# A nanobody interface on bis(5'-nucleosyl)-tetraphosphatase

The surface covered by this nanobody is a helical patch of leucine, lysine and tryptophan, together with the strands and loop beside it. It belongs to the asymmetrical bis(5'-nucleosyl)-tetraphosphatase from Bacillota. Every structure and binding outcome here comes from computation, and none is measured.

Target sequence: MEHEKSCGAVIFRKHHGNTELLLIKHTNGGHWSFPKGHVEPGETEAETARREVREETGLEVQIDTSFREVVSYSPRKDTIKNVVYFLAWVTSKEIHPQPEEVSQVKWVEISLAPKWLNYDNDRQLVNRVKTIIKKCY

Starting nanobody: EVQLVESGGGLVQPGRSLTLSCAASGFTDPLIYTGWYRQAPGKQRELVAAIVRDSTDYADSVKGRFTISRDNAKNSIYLQMNSLRPEDTALYYCAAYSDSSFGDDYWGQGTQVTVSS

The two are predicted to dock like this:
Amino acid sequence: MEHEKSCGAVIFRKHHGNTELLLIKHTNGGHWSFPKGHVEPGETEAETARREVREETGLEVQIDTSFREVVSYSPRKDTIKNVVYFLAWVTSKEIHPQPEEVSQVKWVEISLAPKWLNYDNDRQLVNRVKTIIKKCY
Amino acid sequence: EVQLVESGGGLVQPGRSLTLSCAASGFTDPLIYTGWYRQAPGKQRELVAAIVRDSTDYADSVKGRFTISRDNAKNSIYLQMNSLRPEDTALYYCAAYSDSSFGDDYWGQGTQVTVSS
């Protein structure tokens, strides 16, 4: 049994009275998801999340480490992958997708995000994010 | 040039029906998101109805009364509004996003719907 670890962010903004989440579309397979990637040696989880967001989208973000959720799944036989997600918001404006990995980057209204997302674990994460944003933001 | 043009708004009595149309032009790829929004005076813009891929979603206030649909051959998006109420009075906007879009949705300029006795 092999274990993989990635970190990413659920990035939100308030736009015209609505909450939006940043989703990416993968170049291979065309799936919509949150930005994330593998932890590199010597990185904290937050450093990984911030770096992966920048690499995949060109955006700089502020990470809220008090929201930390783990999504687990099996990407192939004999492998368990854990993805640590933090809540985040943008501190820059320009989007520059990394085209080898990401074909599109889009702000999506939080109420519609589950219909955009391809995986049930990501849809469930949206529900937890909705609760925290209503309480704390 | 990508354009969305709404039509079909007007003044109607409560309980009546109205169909809004949105003509989409200039898109080179299929639309993966289409939506109708509305904004009443002094209020924030709110989602009314949307199609994401093949799935529809409706605001609670319009469920059972409004129906969103899309005609891909005509590149048009429709909102059928039945059993109209005074609180449905608003400027109605069409929005869309295609598979080749980057970043922001495209928006129309809006069509006014007024429901009054």

Numbering is sequential along each chain rather than by an antibody scheme. Each variant is made from and compared with the baseline, the best nanobody so far, and mutations carry forward only where stated.

## CDR1 and CDR2 at the helical patch

The first variant changes V to L at position 52, where the CDR2 valine rests against target K115 and W116. It is expected to be a much weaker binder. No reliable pose emerges, which suggests that the site has little room for a longer, differently branched side chain.

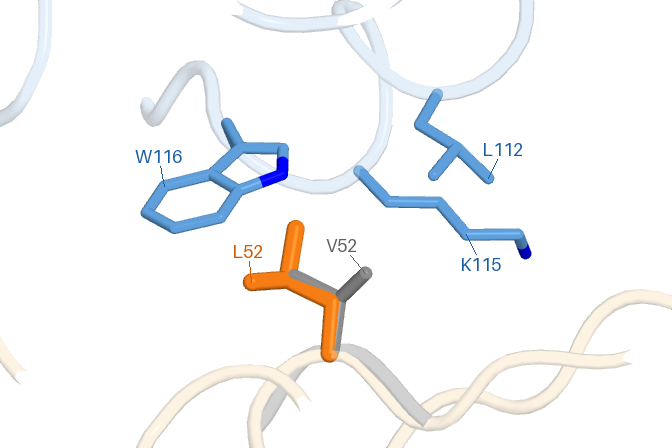
V to L at position 52, overlaid on the baseline pose, with the old side chain gray, the new one orange and target L112, K115 and W116 blue. Throughout, dashed lines are the polar contacts of just the one model drawn; a bond that most other predictions lack is treated as absent in the text.

The next combines V to W at position 52, S to D at position 55 and F to H at position 102. Alongside the valine's contacts, binder S55 hydrogen-bonds to target K115, and F102 in CDR3 lies against target P97. A much weaker binder is expected. The complex is too uncertain to interpret; crowding by tryptophan is plausible, but no mutation is isolated.

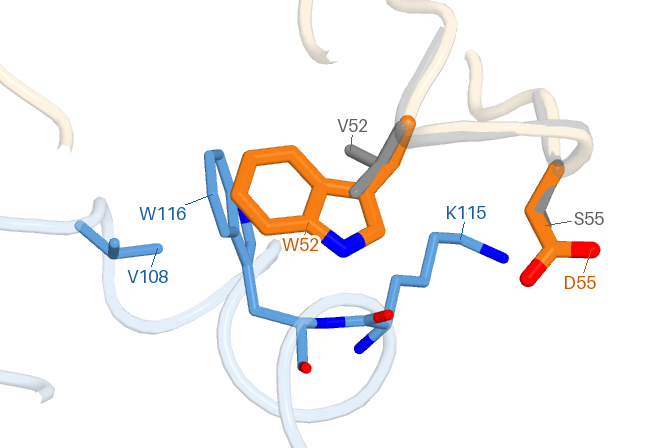
V to W at position 52 and S to D at position 55, overlaid on the baseline pose near target V108, K115 and W116.

In CDR1, I to Y at position 32 replaces a side chain that touches target W116. This variant is expected to bind far more weakly. It cannot be placed with confidence, perhaps because the long phenolic side chain does not fit where isoleucine does.

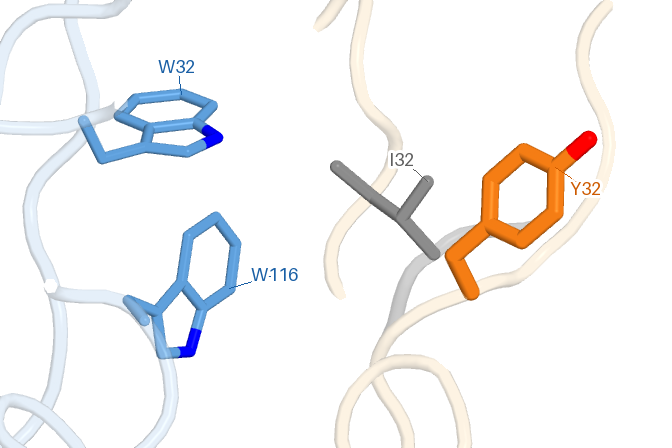
I to Y at position 32, with target W32 and W116.

R to F at position 53 replaces a CDR2 arginine that leans on target W116 and hydrogen-bonds to the backbone of K115 and W116. The result is expected to be a much stronger binder and becomes the baseline. Phenylalanine gives up the hydrogen bonds but contacts both target W32 and W116. In this background, spanning two tryptophans with a nonpolar ring appears to be the better trade.

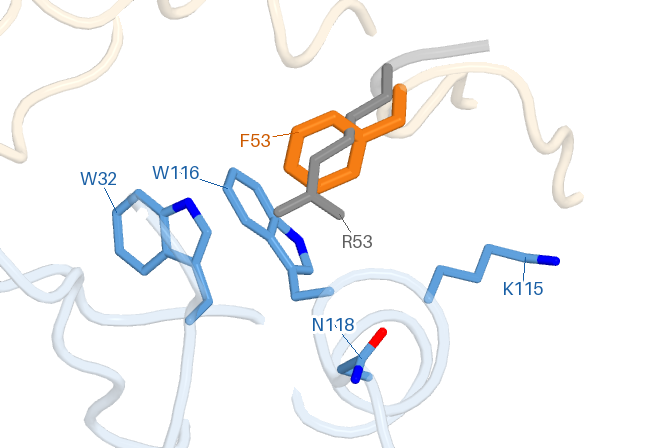
R to F at position 53, with target W32, K115, W116 and N118.

## Around the target's tryptophan pair

Binder Y97 in CDR3 contacts target W32, K106 and W116 and hydrogen-bonds to Q104. With Y to W at position 97, the nanobody is expected to be a much weaker binder. Its pose is unresolved, and both the added bulk and the missing hydroxyl could contribute.

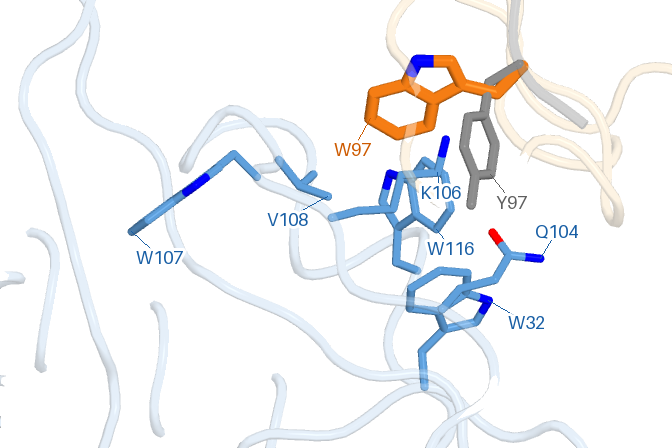
Y to W at position 97, with target W32, Q104, K106 and W116.

F to W at position 53 enlarges the ring that meets target W32 and W116. The expectation is a weaker binder. The indole only grazes target W32, K115 and W116, although framework R45 gains a backbone hydrogen bond to target N18. The larger ring probably seats less well.

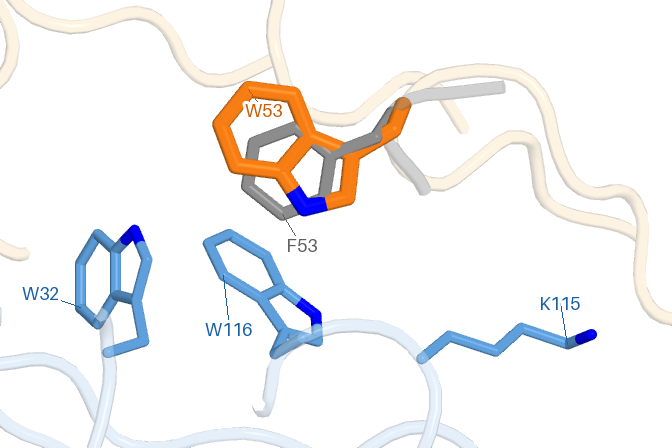
F to W at position 53, with target W32, K115 and W116.

F to D at position 53 puts a short acid in place of the ring on the same two tryptophans. Binding is expected to be far weaker. There is no dependable pose, but a carboxylate would cover little nonpolar surface and be costly to remove from water.

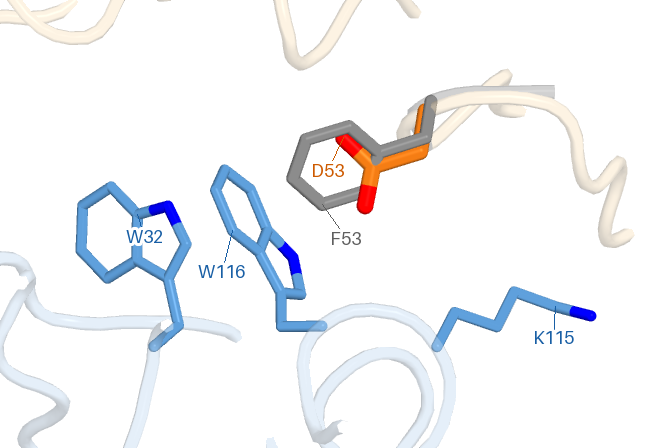
F to D at position 53, overlaid on the baseline pose near target W32, K115 and W116.

Another variant carries Y to M at position 33, F to H at position 53 and G to I at position 103. In the baseline, the CDR1 tyrosine covers target L112 and W116, the phenylalanine meets the tryptophan pair, and the CDR3 glycine makes a backbone hydrogen bond to target Q104. This combination is expected to be a much weaker binder. Without a credible pose, lost packing cannot be separated from possible crowding at the glycine.

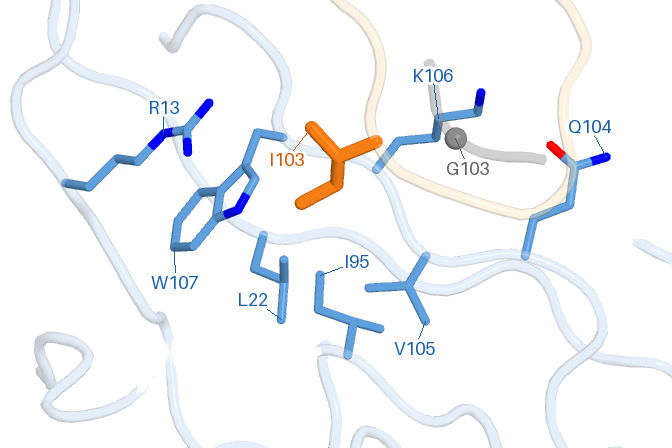
G to I at position 103, with target Q104, V105, K106 and W107.

F to M at position 53 and Y to M at position 97 come together with F to L at position 102. The first two replace rings on the target's tryptophans, and the third a residue whose backbone bonds to target Q104. A much weaker binder is expected, and the pose shifts. Binder M53 still reaches both tryptophans, but M97 retains only target W116, and L102 scarcely meets target V105. The contacts lost at position 97 may matter, although that mutation is not tested alone.

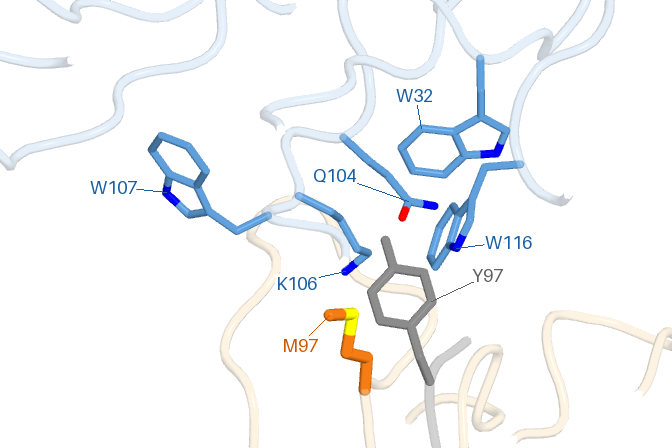
Y to M at position 97, with target W32, Q104, K106 and W116.

## CDR2 beside target K115

V to L at position 52 is now made with binder F53 present, the valine still resting on target K115 and W116. Again the variant is expected to be a much weaker binder. No reliable pose results, so the neighbouring phenylalanine does not seem to make room for leucine.

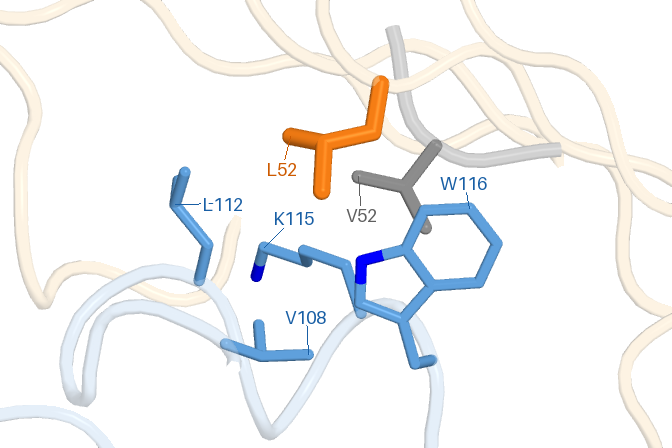
V to L at position 52, with target V108, L112, K115 and W116.

The next variant joins Y to N at position 33, F to P at position 53 and D to F at position 57. The two original rings cover target L112, W116 and W32 between them, while the aspartate lies against L112 and K115. Much weaker binding is expected. The placement is uncertain; removing two rings and constraining CDR2 with proline are possible causes.

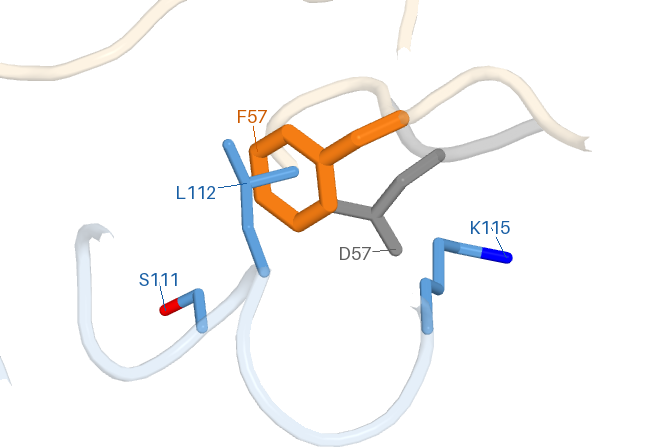
D to F at position 57, with target S111, L112 and K115.

V to Q at position 52 brings a longer, polar side chain to the contact with target K115 and W116. This is expected to give a far weaker binder. No pose is convincing, possibly because the amide lacks both space and hydrogen-bond partners.

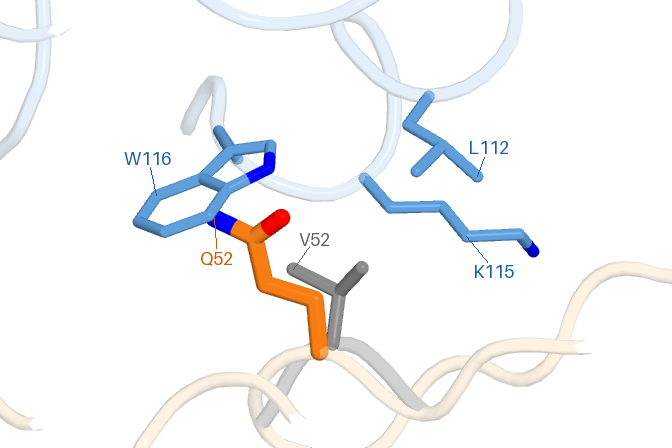
V to Q at position 52, overlaid on the baseline pose near target L112, K115 and W116.

V to T at position 52 keeps the branched shape at that contact and exchanges one methyl for a hydroxyl. The nanobody is expected to be a much weaker binder, with no settled pose. Because size hardly changes, the site appears to need nonpolar character as well as compactness.

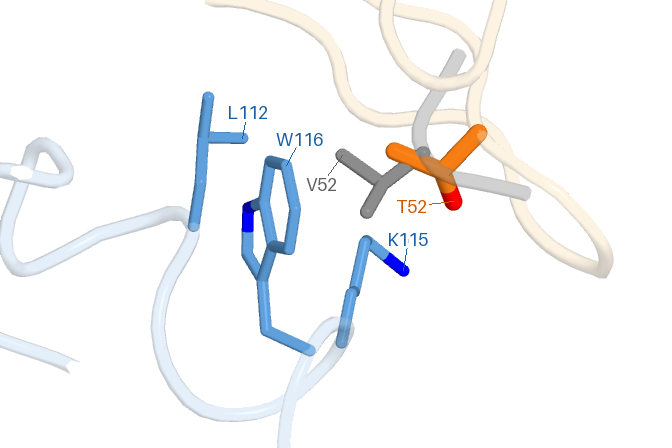
V to T at position 52, overlaid on the baseline pose near target L112, K115 and W116.

S to R at position 55 replaces the serine that touches and hydrogen-bonds to target K115. A weaker binder is expected. Arginine still touches K115 but loses the bond and approaches the like-charged target R123. Binder T56 also loses its backbone bond to K115. These costs seem to outweigh a new salt bridge from binder D57 to K115 and a backbone bond from binder R45 to target N18.

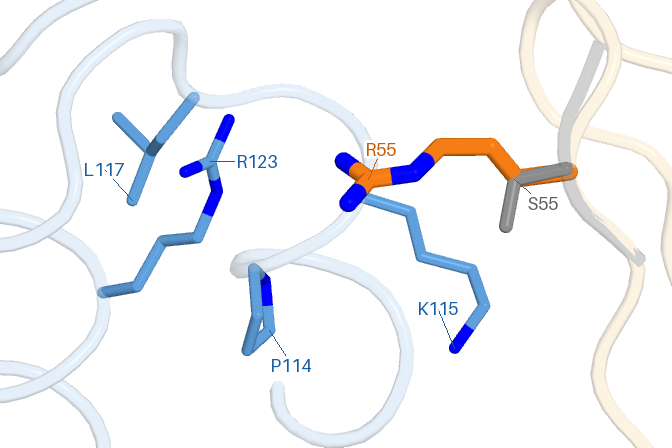
S to R at position 55, with target P114, K115, L117 and R123.

## CDR3 at the target's loop and strand

T to G at position 56, D to E at position 99 and F to V at position 102 are made together. The threonine's backbone bonds to target K115, the other two backbones bond to target Q104, and the aspartate also forms a salt bridge with target K25. The variant is expected to be a stronger binder, and all three mutations enter the baseline.

Binder V102 now sits against target I95 and P97. E99 keeps the backbone bond without the salt bridge, and G56 hardly reaches K115. Elsewhere, binder Y33 gains target K106 and binder R45 gains H16 and N18, while binder A50, S55 and Y97 lose packing on target L112, K115 and W32, respectively. The nonpolar loop contact may help, but this variant alone cannot assign credit.

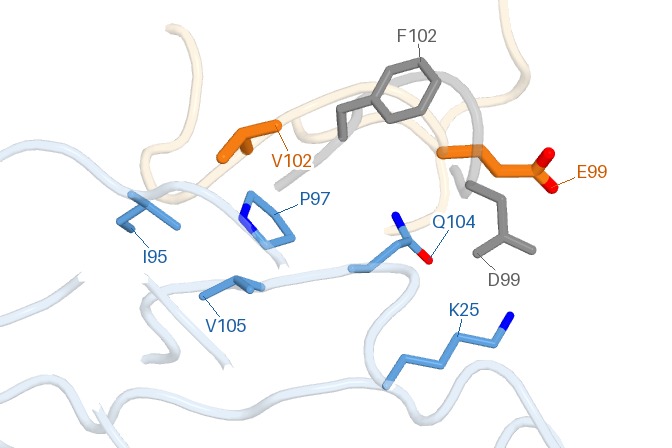
F to V at position 102 and D to E at position 99, with target K25, I95, P97 and Q104.

V to F at position 102 restores the ring where valine meets target I95 and P97. It is expected to make a weaker binder. Phenylalanine contacts target P97 and Q104 but misses I95. This single change supports a contribution from valine, probably through a closer fit to the loop.

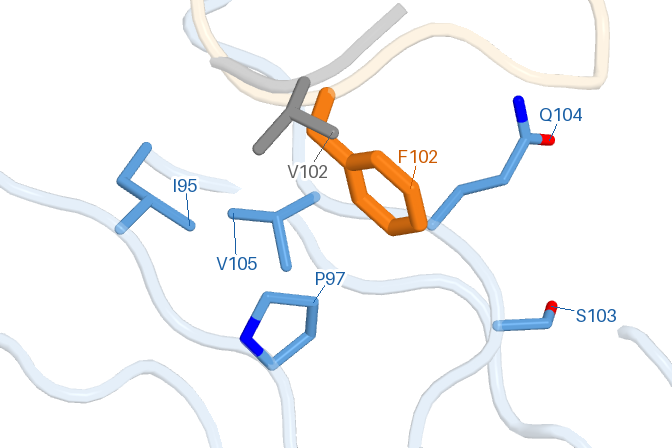
V to F at position 102, with target I95, P97 and Q104.

## CDR2 over target W116 and L112

F to R at position 53 returns arginine to the site where the ring touches target W32 and W116. The variant is expected to be about as strong a binder as the baseline, which keeps F53. Arginine contacts W116 and regains its bonds to the backbone of target K115 and W116, while binder G56 adds a backbone bond to K115. These polar contacts may offset the lost packing here, so phenylalanine's earlier advantage appears to depend on the surrounding sequence.

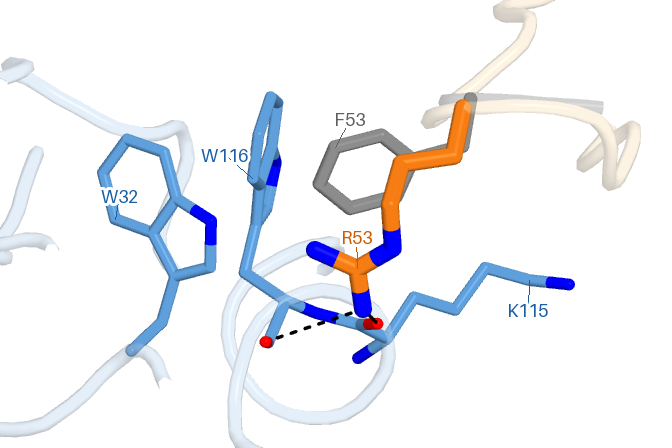
F to R at position 53, with target W32, K115 and W116.

A to F at position 50 enlarges a residue that only brushes target L112. The expected result is a much weaker binder. No trustworthy pose remains, suggesting that alanine's light contact does not mean there is space for a ring.

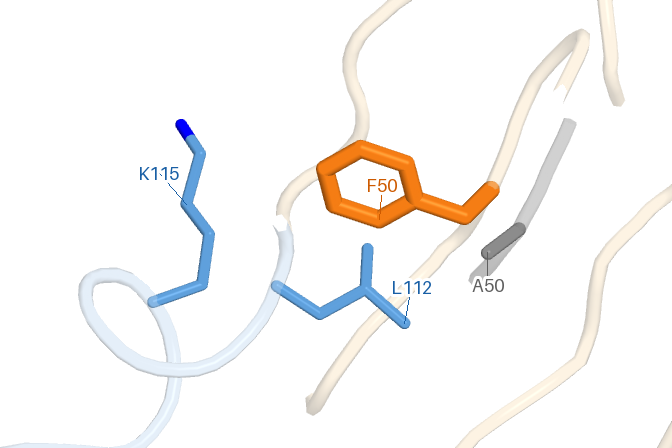
A to F at position 50, with target L112 and K115.

## The interface as a whole

The best design carries R to F at position 53, T to G at position 56, D to E at position 99 and F to V at position 102. Its interface is confidently predicted, and it is expected to be a much stronger binder than the start.

Final nanobody: EVQLVESGGGLVQPGRSLTLSCAASGFTDPLIYTGWYRQAPGKQRELVAAIVFDSGDYADSVKGRFTISRDNAKNSIYLQMNSLRPEDTALYYCAAYSESSVGDDYWGQGTQVTVSS

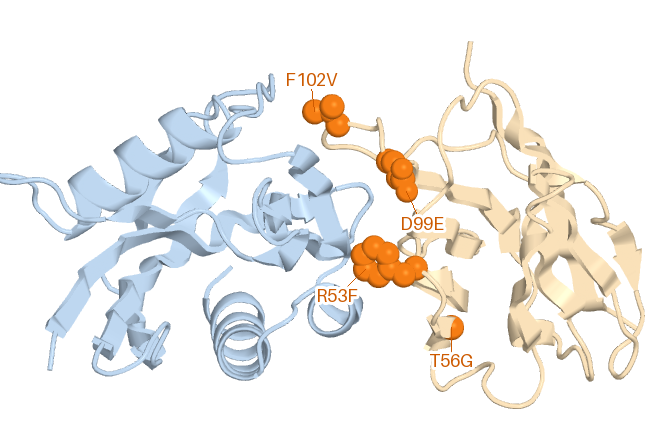
The final complex, with the target pale blue, the binder pale orange and side chains that differ from the start as orange spheres.

The predictions favor close, largely nonpolar coverage of target W32, L112 and W116 by binder I32, Y33, V52 and F53. Position 52 favors valine over every larger or more polar replacement tried. Position 53 suits phenylalanine, or arginine in the final background, while tryptophan and aspartate fare worse. In CDR3, the predictions favor tyrosine at position 97 and a compact valine at position 102 against target I95 and P97.

Around these contacts, the modelled CDR3 backbone hydrogen-bonds to target Q104, V105 and W107, and binder S55 bonds to target K115. Binder D57, D104 and D105 form salt bridges with target K115, R13 and K106, respectively, though none of these acids is tested alone. The predictions argue against added bulk at binder positions 32, 50, 52 and 97, against replacing several interface rings at once, and against a long, positive side chain at position 55 near target R123.